Student: How does an antibody grip a site made mostly of loops, where acidic side chains and lysines lie among prolines and other nonpolar residues? That is the problem posed by this HNH endonuclease from Flavobacteriaceae.

The target sequence is: MDFEGTPYLYPVAANQKNIVKIKMTGSRKNDNKLAYELSGIKKDGMYTWHHLDDYNPLINTCTMQLVIKKVHRAAVPHYGSVELFKKILKVEKY

The starting antibody Fv is: VH: EVQLVESGGGLVKPGGSLKLSCAASGFDVDDFGLSWVRQTPEKRLEWVAMIRAFTGSTYYPDSVKGRFTISRDNAKNTLYLQMSSLRSEDTAMYYCARYSGNRPFPYWGQGTLVTVSA VL: DIQMTQSPASQSASLGESVTITCLASQTIDIALAWYQQKPGKSPQLLIYAANRLNDGVPSRFSGSGSGTKFSFKISSLQAEDFVSYYCQQTFSFPLTFGGGTKLEIK

The two are predicted to dock like this:
């Protein structure tokens, strides 16, 4: 699910980004940490980073969006990029 | 200082083609969703194309699907709208517009006029 | 597709009065609604997003409300520069759609 342009993304200031491209790290914790570093956003407990289904195995990248936790939980069955990463790299847990 | 400047509008006959450009400055065109929105002579606003941040996924309403193509050139930092099989109802002022996170269109260009008539 | 029905199409008012413009969505759009102002000869300008949030630099006399299918936009204490056109837009699903617009005219 892509939330760009919807009210469910973190309301950014002028020098912040709520949509970033990361090199995937093999863990959600480290992916989230990297996304915060690229975003310029201070962690907010009401929001969580959502992996889009655009994993690129040639350059190991995925787009992430900082979305309201409540909305992200409703979208959880759509983990395309994480599942593709696990299949290609034969990782059992992410 | 985000800026968007459209160009390439003009007069074209029905069935013709035209390519619009939107030169962007103050941001990279890959990093944000970008849309073309047109305003008809009757002042109706119509969304006509979008390209998503990073993924580059494209979306169109049925009224232009198959006739219009949105694209971007990251090296030139420019958004395009390739229009073909133009009809009189495509006559409008064409704006490019940029998303800003959860704000749909806080940034618009000045527009470029496309007139389709015999 | 989600149809946005905006009313009224035109409205007359005097300086200092308040006006309310309504948008109805043909199906729920939750809070995914924006309001734009357009001055003659200019591109639209975002005023309100997420139904009730003011964009940066927008005066507090502008406000928005609603959720689901019915949305309202209010201008309190009308100023001379407010007598222009206004549009709503849903951002819930593609195709993105706009209301038909409201032209606000001075009495």
């Amino acid at each position: 699910m892509d939330f760009e342009g919807t009210p469910y993304l973190y309301p950014v200031a002028a020098n912040q980004k709520n949509i970033v491209k990361i090199k995937m790290t093999g863990s959600r914790k480290n992916d989230n940490k990297l996304a915060y570093e690229l975003s310029g956003i201070k962690k907010d407990g009401m929001y969580t980073w959502h992996h889009l289904d655009d994993y690129n195995p040639l350059i190991n990248t995925c787009t992430m969006q900082l979305v309201i936790k409540k909305v992200h939980r409703a979208a959880v069955p759509h983990y395309g990029s994480v599942e593709l990463f696990k299949k290609i790299l034969k990782v059992e847990k992410y | 200082e985000v800026q968007l400047v459209e160009s390439g509008g003009g007069l074209v006959k029905p069935g013709g083609s035209l390519k619009l450009s939107c030169a962007a400055s103050g941001f990279d065109v890959d990093d944000f969703g970008l849309s073309w929105v047109r305003q008809t002579p009757e002042k109706r606003l119509e969304w006509v194309a979008m390209i998503r941040a990073f993924t580059g996924s494209t979306y169109y309403p049925d009224s232009v699907k198959g006739r219009f193509t949105i694209s971007r050139d990251n090296a030139k930092n420019t958004l395009y709208l390739q229009m073909s099989s133009l009809r009189s109802e495509d006559t409008a002022m064409y704006y490019c517009a940029r998303y800003s996170g959860n704000r749909p269109f806080p940034y618009w260009g000045q527009g470029t006029l496309v007139t389709v008539s015999a | 597709d989600i149809q946005m029905t905006q009313s009224p199409a035109s409205q007359s008012a005097s300086l200092g009065e308040s006006v309310t413009i309504t948008c109805l969505a043909s199906q729920t759009i939750d809070i995914a609604l924006a309001w734009y102002q357009q001055k003659p000869g200019k591109s639209p300008q975002l005023l309100i997003y997420a139904a009730n949030r003011l964009n940066d630099g927008v005066p507090s006399r502008f406000s928005g409300s609603g959720s689901g299918t019915k949305f309202s936009f209010k201008i309190s204490s009308l100023q001379a520069e407010d007598f222009v056109s206004y549009y709503c837009q849903q951002t819930f699903s593609f195709p993105l759609t706009f209301g038909g617009g409201t032209k606000l005219e001075i009495k």

Tutor: It has to match charge and shape together. The structures and effects on binding here are all computed, so treat them as plausible guesses rather than measurements. Numbering runs sequentially along each chain, not by an antibody scheme.

Student: VH Pro104, in CDR-H3, only grazes target Gly5. Is the P104L mutant predicted to improve on the starting design?

Tutor: No, it is a step backward, so proline stays. No reliable pose emerges to explain why, though proline's rigid ring may help shape the loop.

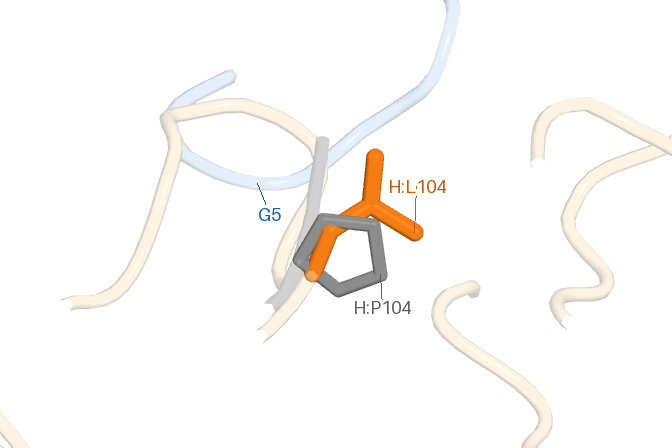
VH P104L laid onto the earlier pose near target Gly5, with the old side chain gray, the new one orange and the target blue. The close-ups each come from a single predicted structure, whose polar contacts are dashed; the description keeps to bonds found in a majority of the models.

Student: VH Asn102 rests against target Pro7 and Pro11. Will the target be bound less tightly after N102D?

Tutor: No, far more tightly in the prediction, and this becomes the running best. Asp102 lies against target Leu9 and hydrogen-bonds to target Asn18, while VL Thr91 gains a hydrogen bond to the backbone of target Gly5. The carboxylate, a good acceptor, probably helps seat the loop.

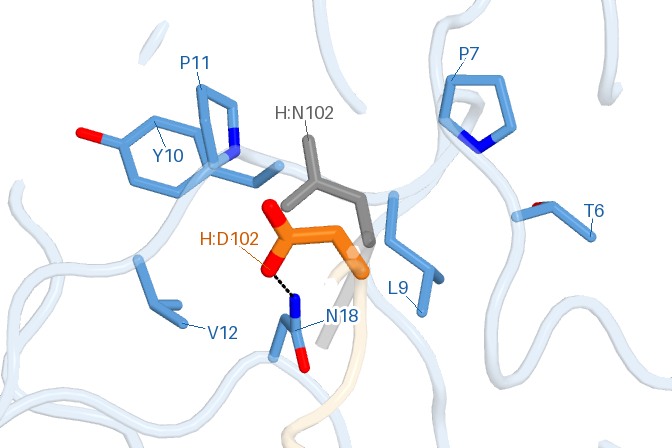
VH N102D with target Pro7, Leu9, Pro11 and Asn18.

Student: VH Phe54, in CDR-H2, covers the target strand residues Ile19, Val20, Lys21 and Thr63. VH Gly101 shares a backbone-to-backbone hydrogen bond with target Gly5. How does a mutant with both F54V and G101Y compare with the running best?

Tutor: It binds far worse, as modelled, with no dependable pose. Valine may cover too little, or tyrosine may crowd the backbone contact; this mutant cannot separate the two.

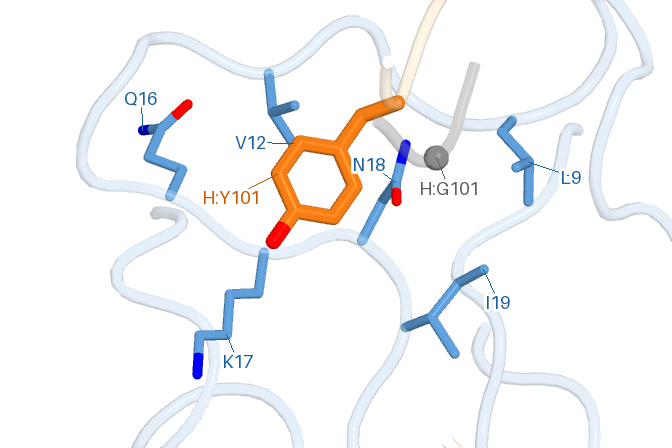
VH G101Y with target Leu9, Val12, Asn18 and Ile19.

Student: VH Asp102 contacts target Leu9 and Asn18, and VL Asp30, in CDR-L1, hydrogen-bonds to target Tyr8. What does VH D102F with VL D30W do?

Tutor: It greatly impairs predicted binding, and the complex is too uncertain to read. Both replacements trade a small hydrogen-bond acceptor for a bulky ring, so either could be responsible.

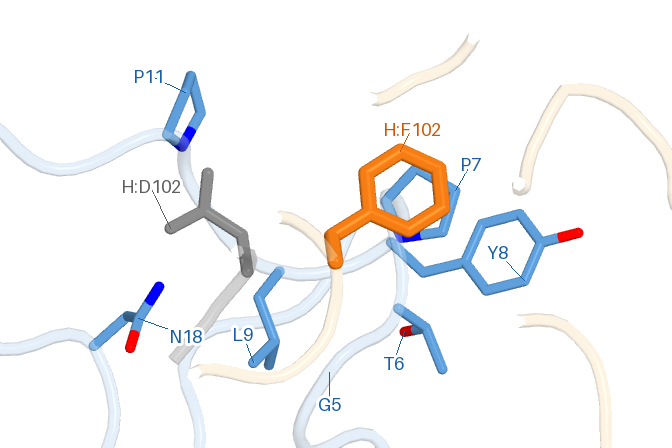
VH D102F laid onto the earlier pose, with target Pro7, Leu9, Pro11 and Asn18.

Student: What's the verdict on VH D102G alone, removing the side chain that meets target Leu9 and Asn18?

Tutor: Unfavorable: much weaker binding is expected, and no clear pose is found. The aspartate's contacts probably matter, and glycine may also loosen the loop.

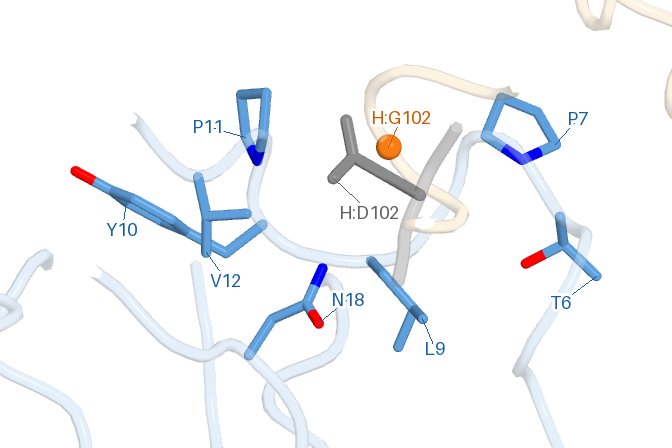
VH D102G with target Leu9, Pro11 and Asn18.

Student: Would VH F54L, on the target patch of Ile19, Val20, Lys21 and Thr63, bind any differently from the running best?

Tutor: Yes, more weakly, by prediction. Leucine reaches the same residues, but a salt bridge that VH Asp30 makes with target Lys21 in the running best is lost. The broad, flat ring may fit these strands better and help position the lysine.

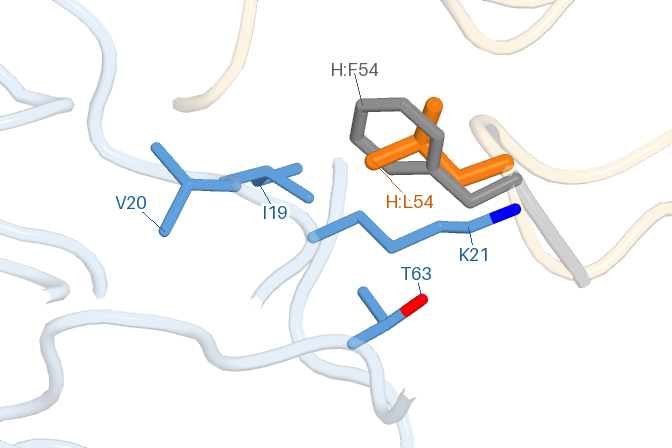
VH F54L with target Ile19, Val20, Lys21 and Thr63.

Student: VH Gly101 bonds through its backbone to target Gly5. Is G101V predicted to be an improvement?

Tutor: No, a large step backward. The antibody cannot be placed with confidence. A branched side chain may obstruct the close approach of the two backbones.

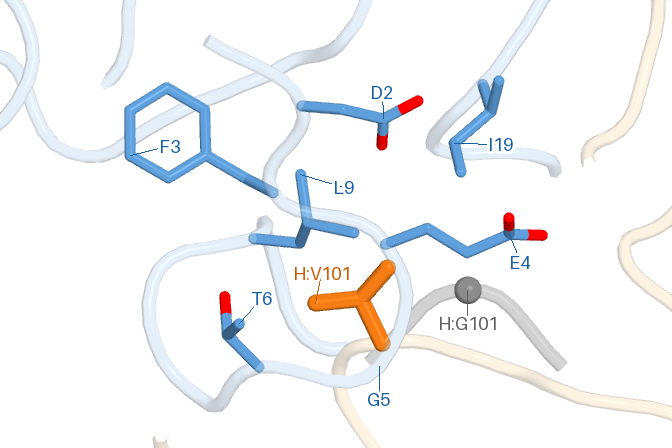
VH G101V laid onto the earlier pose, with target Glu4, Gly5, Leu9 and Ile19.

Student: VH Asp30, in CDR-H1, pairs with target Lys21, while VH Ser57, in CDR-H2, has no lasting contact. Will the target be bound less tightly after D30E and S57R?

Tutor: No, more tightly, as computed, and both join the running best. Glu30 keeps the salt bridge to Lys21, and Arg57 adds one to target Asp53. That new charge pair is a plausible cause, though neither replacement is tested alone.

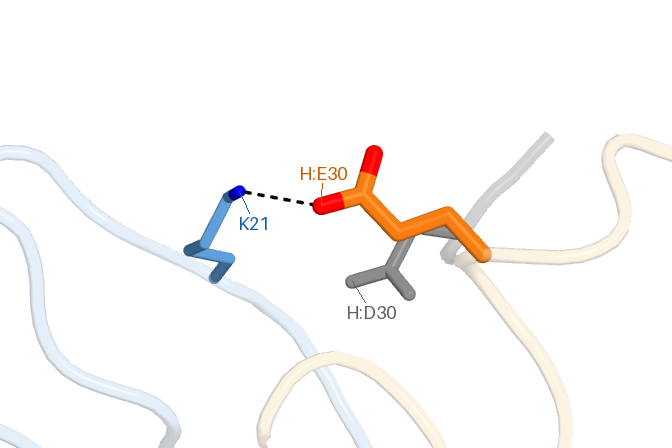
VH D30E with target Lys21.

Student: VH Phe54 sits on the target's strands, and VL Phe94, in CDR-L3, has no consistent partner. Where do VH F54V and VL F94L leave the antibody relative to the running best?

Tutor: Binding much worse, the prediction says. Val54 keeps target Lys21 and Thr63 but loses Ile19 and Val20, and Leu94 remains unengaged. VH Glu30 loses its salt bridge, and VH Asp102 its contacts with target Leu9 and Asn18. The short valine may unsettle the wider interface, although the VL replacement could contribute.

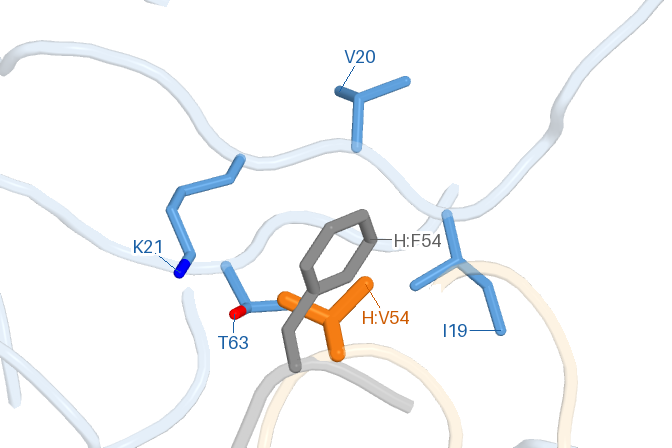
VH F54V with target Ile19, Val20, Lys21 and Thr63.

Student: VH Asp102 now touches target Pro11 as well as Leu9 and Asn18, and VL Ile31 leans on target Pro7. Explain what VH D102N with VL I31L does.

Tutor: It sharply impairs modelled binding. Asn102 still touches Leu9 and Pro11, but hydrogen-bonds to the Leu9 backbone instead of Asn18. Leu31 only skims Pro7, which VL Ala50 now meets. Given the earlier gain from aspartate, its reversal is the likelier cause.

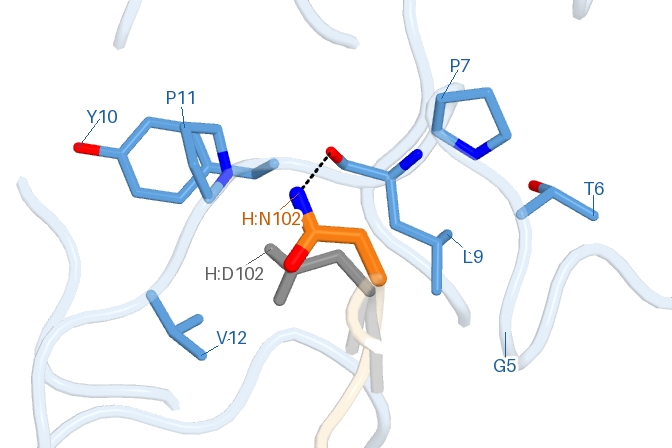
VH D102N with target Pro7, Leu9 and Pro11.

Student: What's the verdict on VH F54I with VH D102E, changing both the ring on the target's strands and the partner of target Asn18?

Tutor: Unfavorable: weaker predicted binding. Ile54 touches the same residues as phenylalanine. Glu102 keeps target Pro11 and Asn18 and adds a hydrogen bond to the backbone of target Val12, but leaves Leu9. The longer acid or the missing ring may spoil the fit.

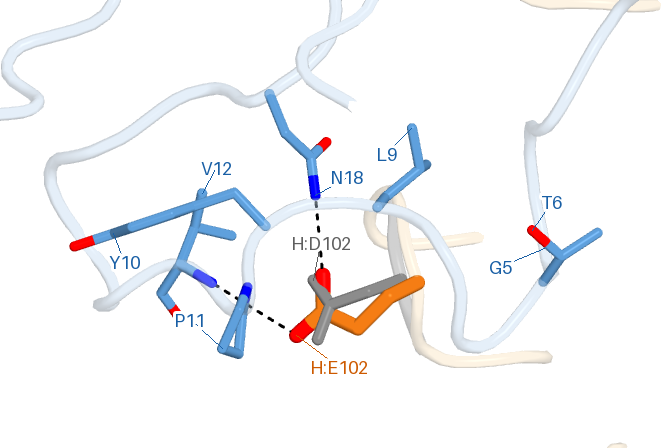
VH D102E with target Leu9, Pro11, Val12 and Asn18.

Student: VH Gly101 holds the backbone of target Gly5, while VL Phe94 makes no regular contact. Would VH G101A with VL F94R bind any differently?

Tutor: Yes, it is expected to bind far more weakly. Without a trustworthy pose, this pair alone cannot tell us whether the added methyl or the added charge is at fault.

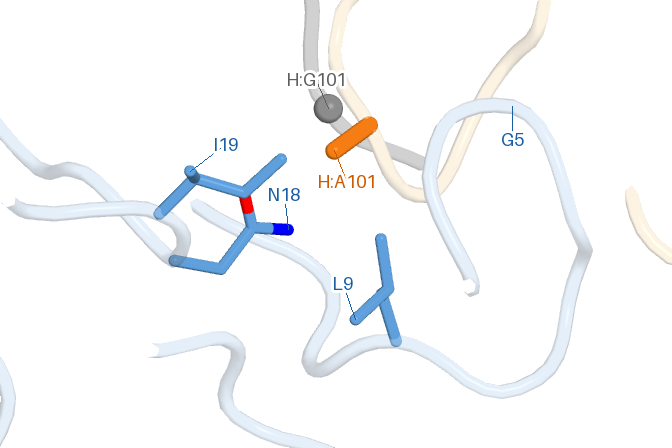
VH G101A with target Gly5, Leu9, Asn18 and Ile19.

Student: Is VH G101A by itself, at that contact with target Gly5, predicted to improve on the running best?

Tutor: No, it is a long step backward, again with no settled pose. So the methyl alone suffices. Presumably there is no room for it, or the loop needs backbone angles that only glycine adopts easily.

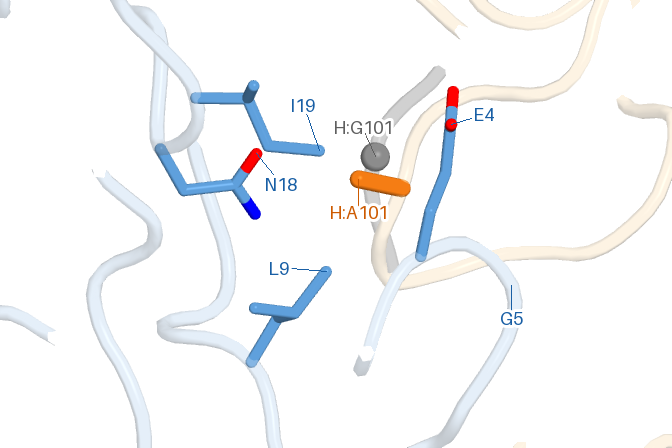
VH G101A with target Glu4, Gly5, Leu9 and Ile19.

Student: VL Phe94 has no stable hold on the target. Will binding be less tight after F94S alone?

Tutor: No, about equally tight in the prediction, so the running best keeps phenylalanine. Serine just brushes target Tyr94. The VL ring apparently contributes little.

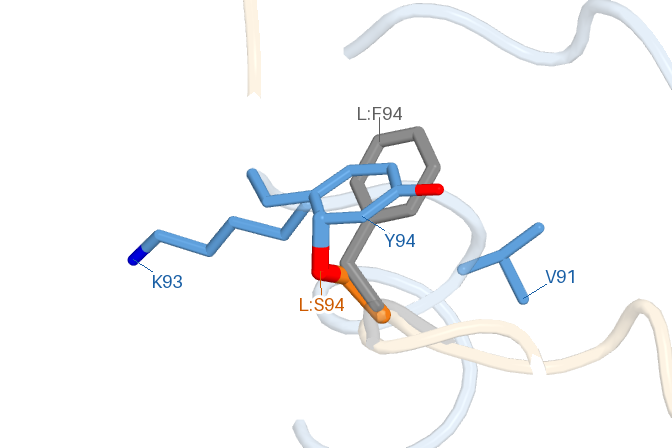
VL F94S with target Val91, Lys93 and Tyr94.

Student: VH Tyr99, in CDR-H3, lies against target Glu4 and Gly5, and VL Ala32, in CDR-L1, against target Pro7. Tell me how the mutant with VH Y99I and VL A32V holds the target compared with the running best.

Tutor: Better, as modelled, and both replacements are carried forward. Val32 spans target Thr6, Pro7 and Tyr8, and VL Ala50 gains contact with Pro7. Ile99 keeps only Glu4, and VH Arg103 loses a hydrogen bond to the backbone of target Val12. Fuller nonpolar contact around the proline may outweigh those losses, but the credit belongs to the pair.

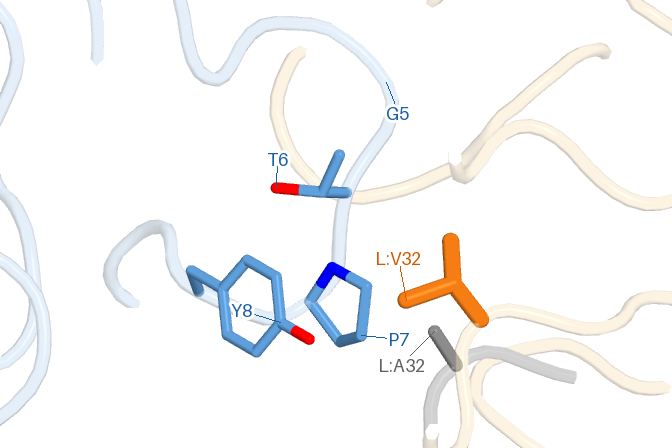
VL A32V with target Gly5, Thr6, Pro7 and Tyr8.

Student: In CDR-L3, VL Phe92 scarcely reaches target Tyr8, and VL Ser93 has no persistent contact. What's the verdict on F92L with S93H?

Tutor: Indifferent: no real change is predicted, and neither is kept. Leu92 settles against Tyr8, while His93 finds no steady partner. The added contact seems to bring little.

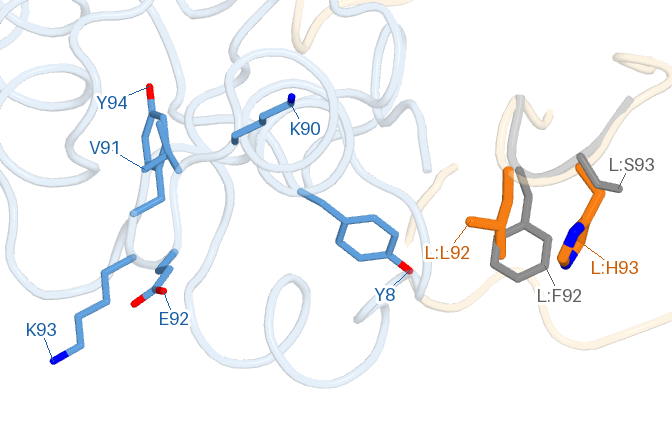
VL F92L and S93H with target Tyr8, Val91 and Tyr94.

Student: VH Gly101 still bonds to target Gly5 in this running best. Would G101V make a difference here?

Tutor: Yes, computed binding is far weaker, with no convincing pose. The replacements elsewhere apparently do not relieve the need for glycine.

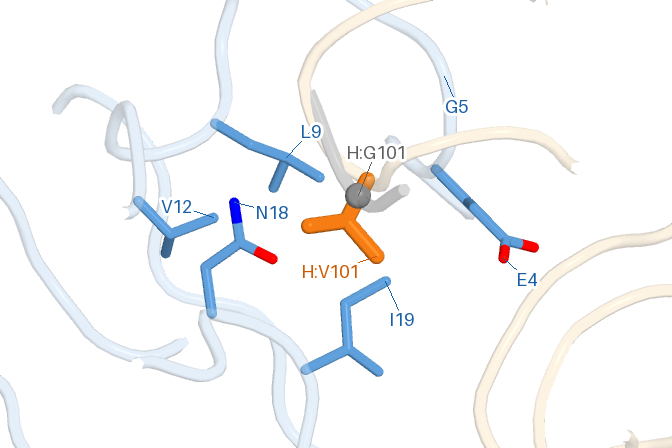
VH G101V with target Gly5, Leu9, Asn18 and Ile19.

Student: VH Asp102 meets target Leu9, Pro11 and Asn18, and VL Val32 meets target Thr6, Pro7 and Tyr8. Is VH D102Y with VL V32I predicted to be an improvement?

Tutor: No, a large step backward. Tyr102 lies against target Leu9, Pro11 and Val12 but lacks the bond to Asn18. Ile32 loses Thr6, and VL Thr91 loses its bond to target Gly5. Nonpolar contact probably cannot stand in for the carboxylate, though isoleucine may share the blame.

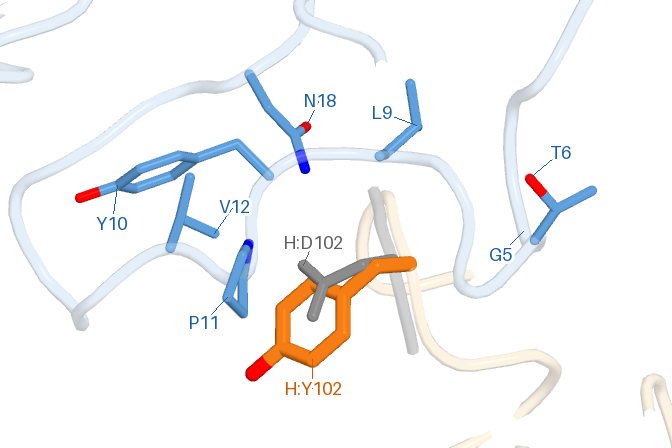
VH D102Y with target Leu9, Pro11, Val12 and Asn18.

Student: Which design is best overall?

Tutor: The one carrying VH D30E, S57R, Y99I and N102D with VL A32V. It is predicted to bind far better than the start, and its modelled interface is confident.

Its sequence is: VH: EVQLVESGGGLVKPGGSLKLSCAASGFDVEDFGLSWVRQTPEKRLEWVAMIRAFTGRTYYPDSVKGRFTISRDNAKNTLYLQMSSLRSEDTAMYYCARISGDRPFPYWGQGTLVTVSA VL: DIQMTQSPASQSASLGESVTITCLASQTIDIVLAWYQQKPGKSPQLLIYAANRLNDGVPSRFSGSGSGTKFSFKISSLQAEDFVSYYCQQTFSFPLTFGGGTKLEIK

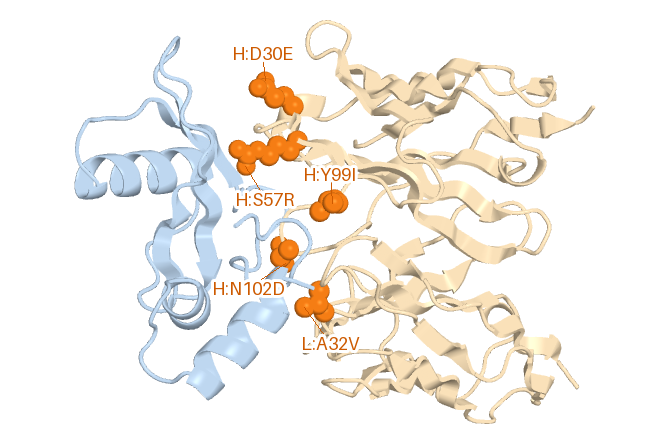
The whole final complex, with the target pale blue, the binder pale orange and the side chains that differ from the start as orange spheres.

Student: So what does this target want from a binder?

Tutor: Above all, the predictions favor glycine at VH 101, against the backbone of target Gly5, and aspartate at VH 102, reaching target Asn18. They also favor phenylalanine at VH 54 over the target's strands.

Around that core, they favor complementary charges: VH Glu30 and Asp31 for target Lys21 and Lys17, VH Arg52 for target Asp2 and Glu4, and VH Arg57 for target Asp53. Branched nonpolar residues appear to suit VL 31 and 32, around target Pro7, and VH 99, beside target Glu4. This outer ring is less certain, since it rests on paired replacements or on contacts alone.

The predictions argue against adding even a methyl at VH 101, giving up the short acid at VH 102, making VH 54 aliphatic, or putting leucine in place of VH Pro104.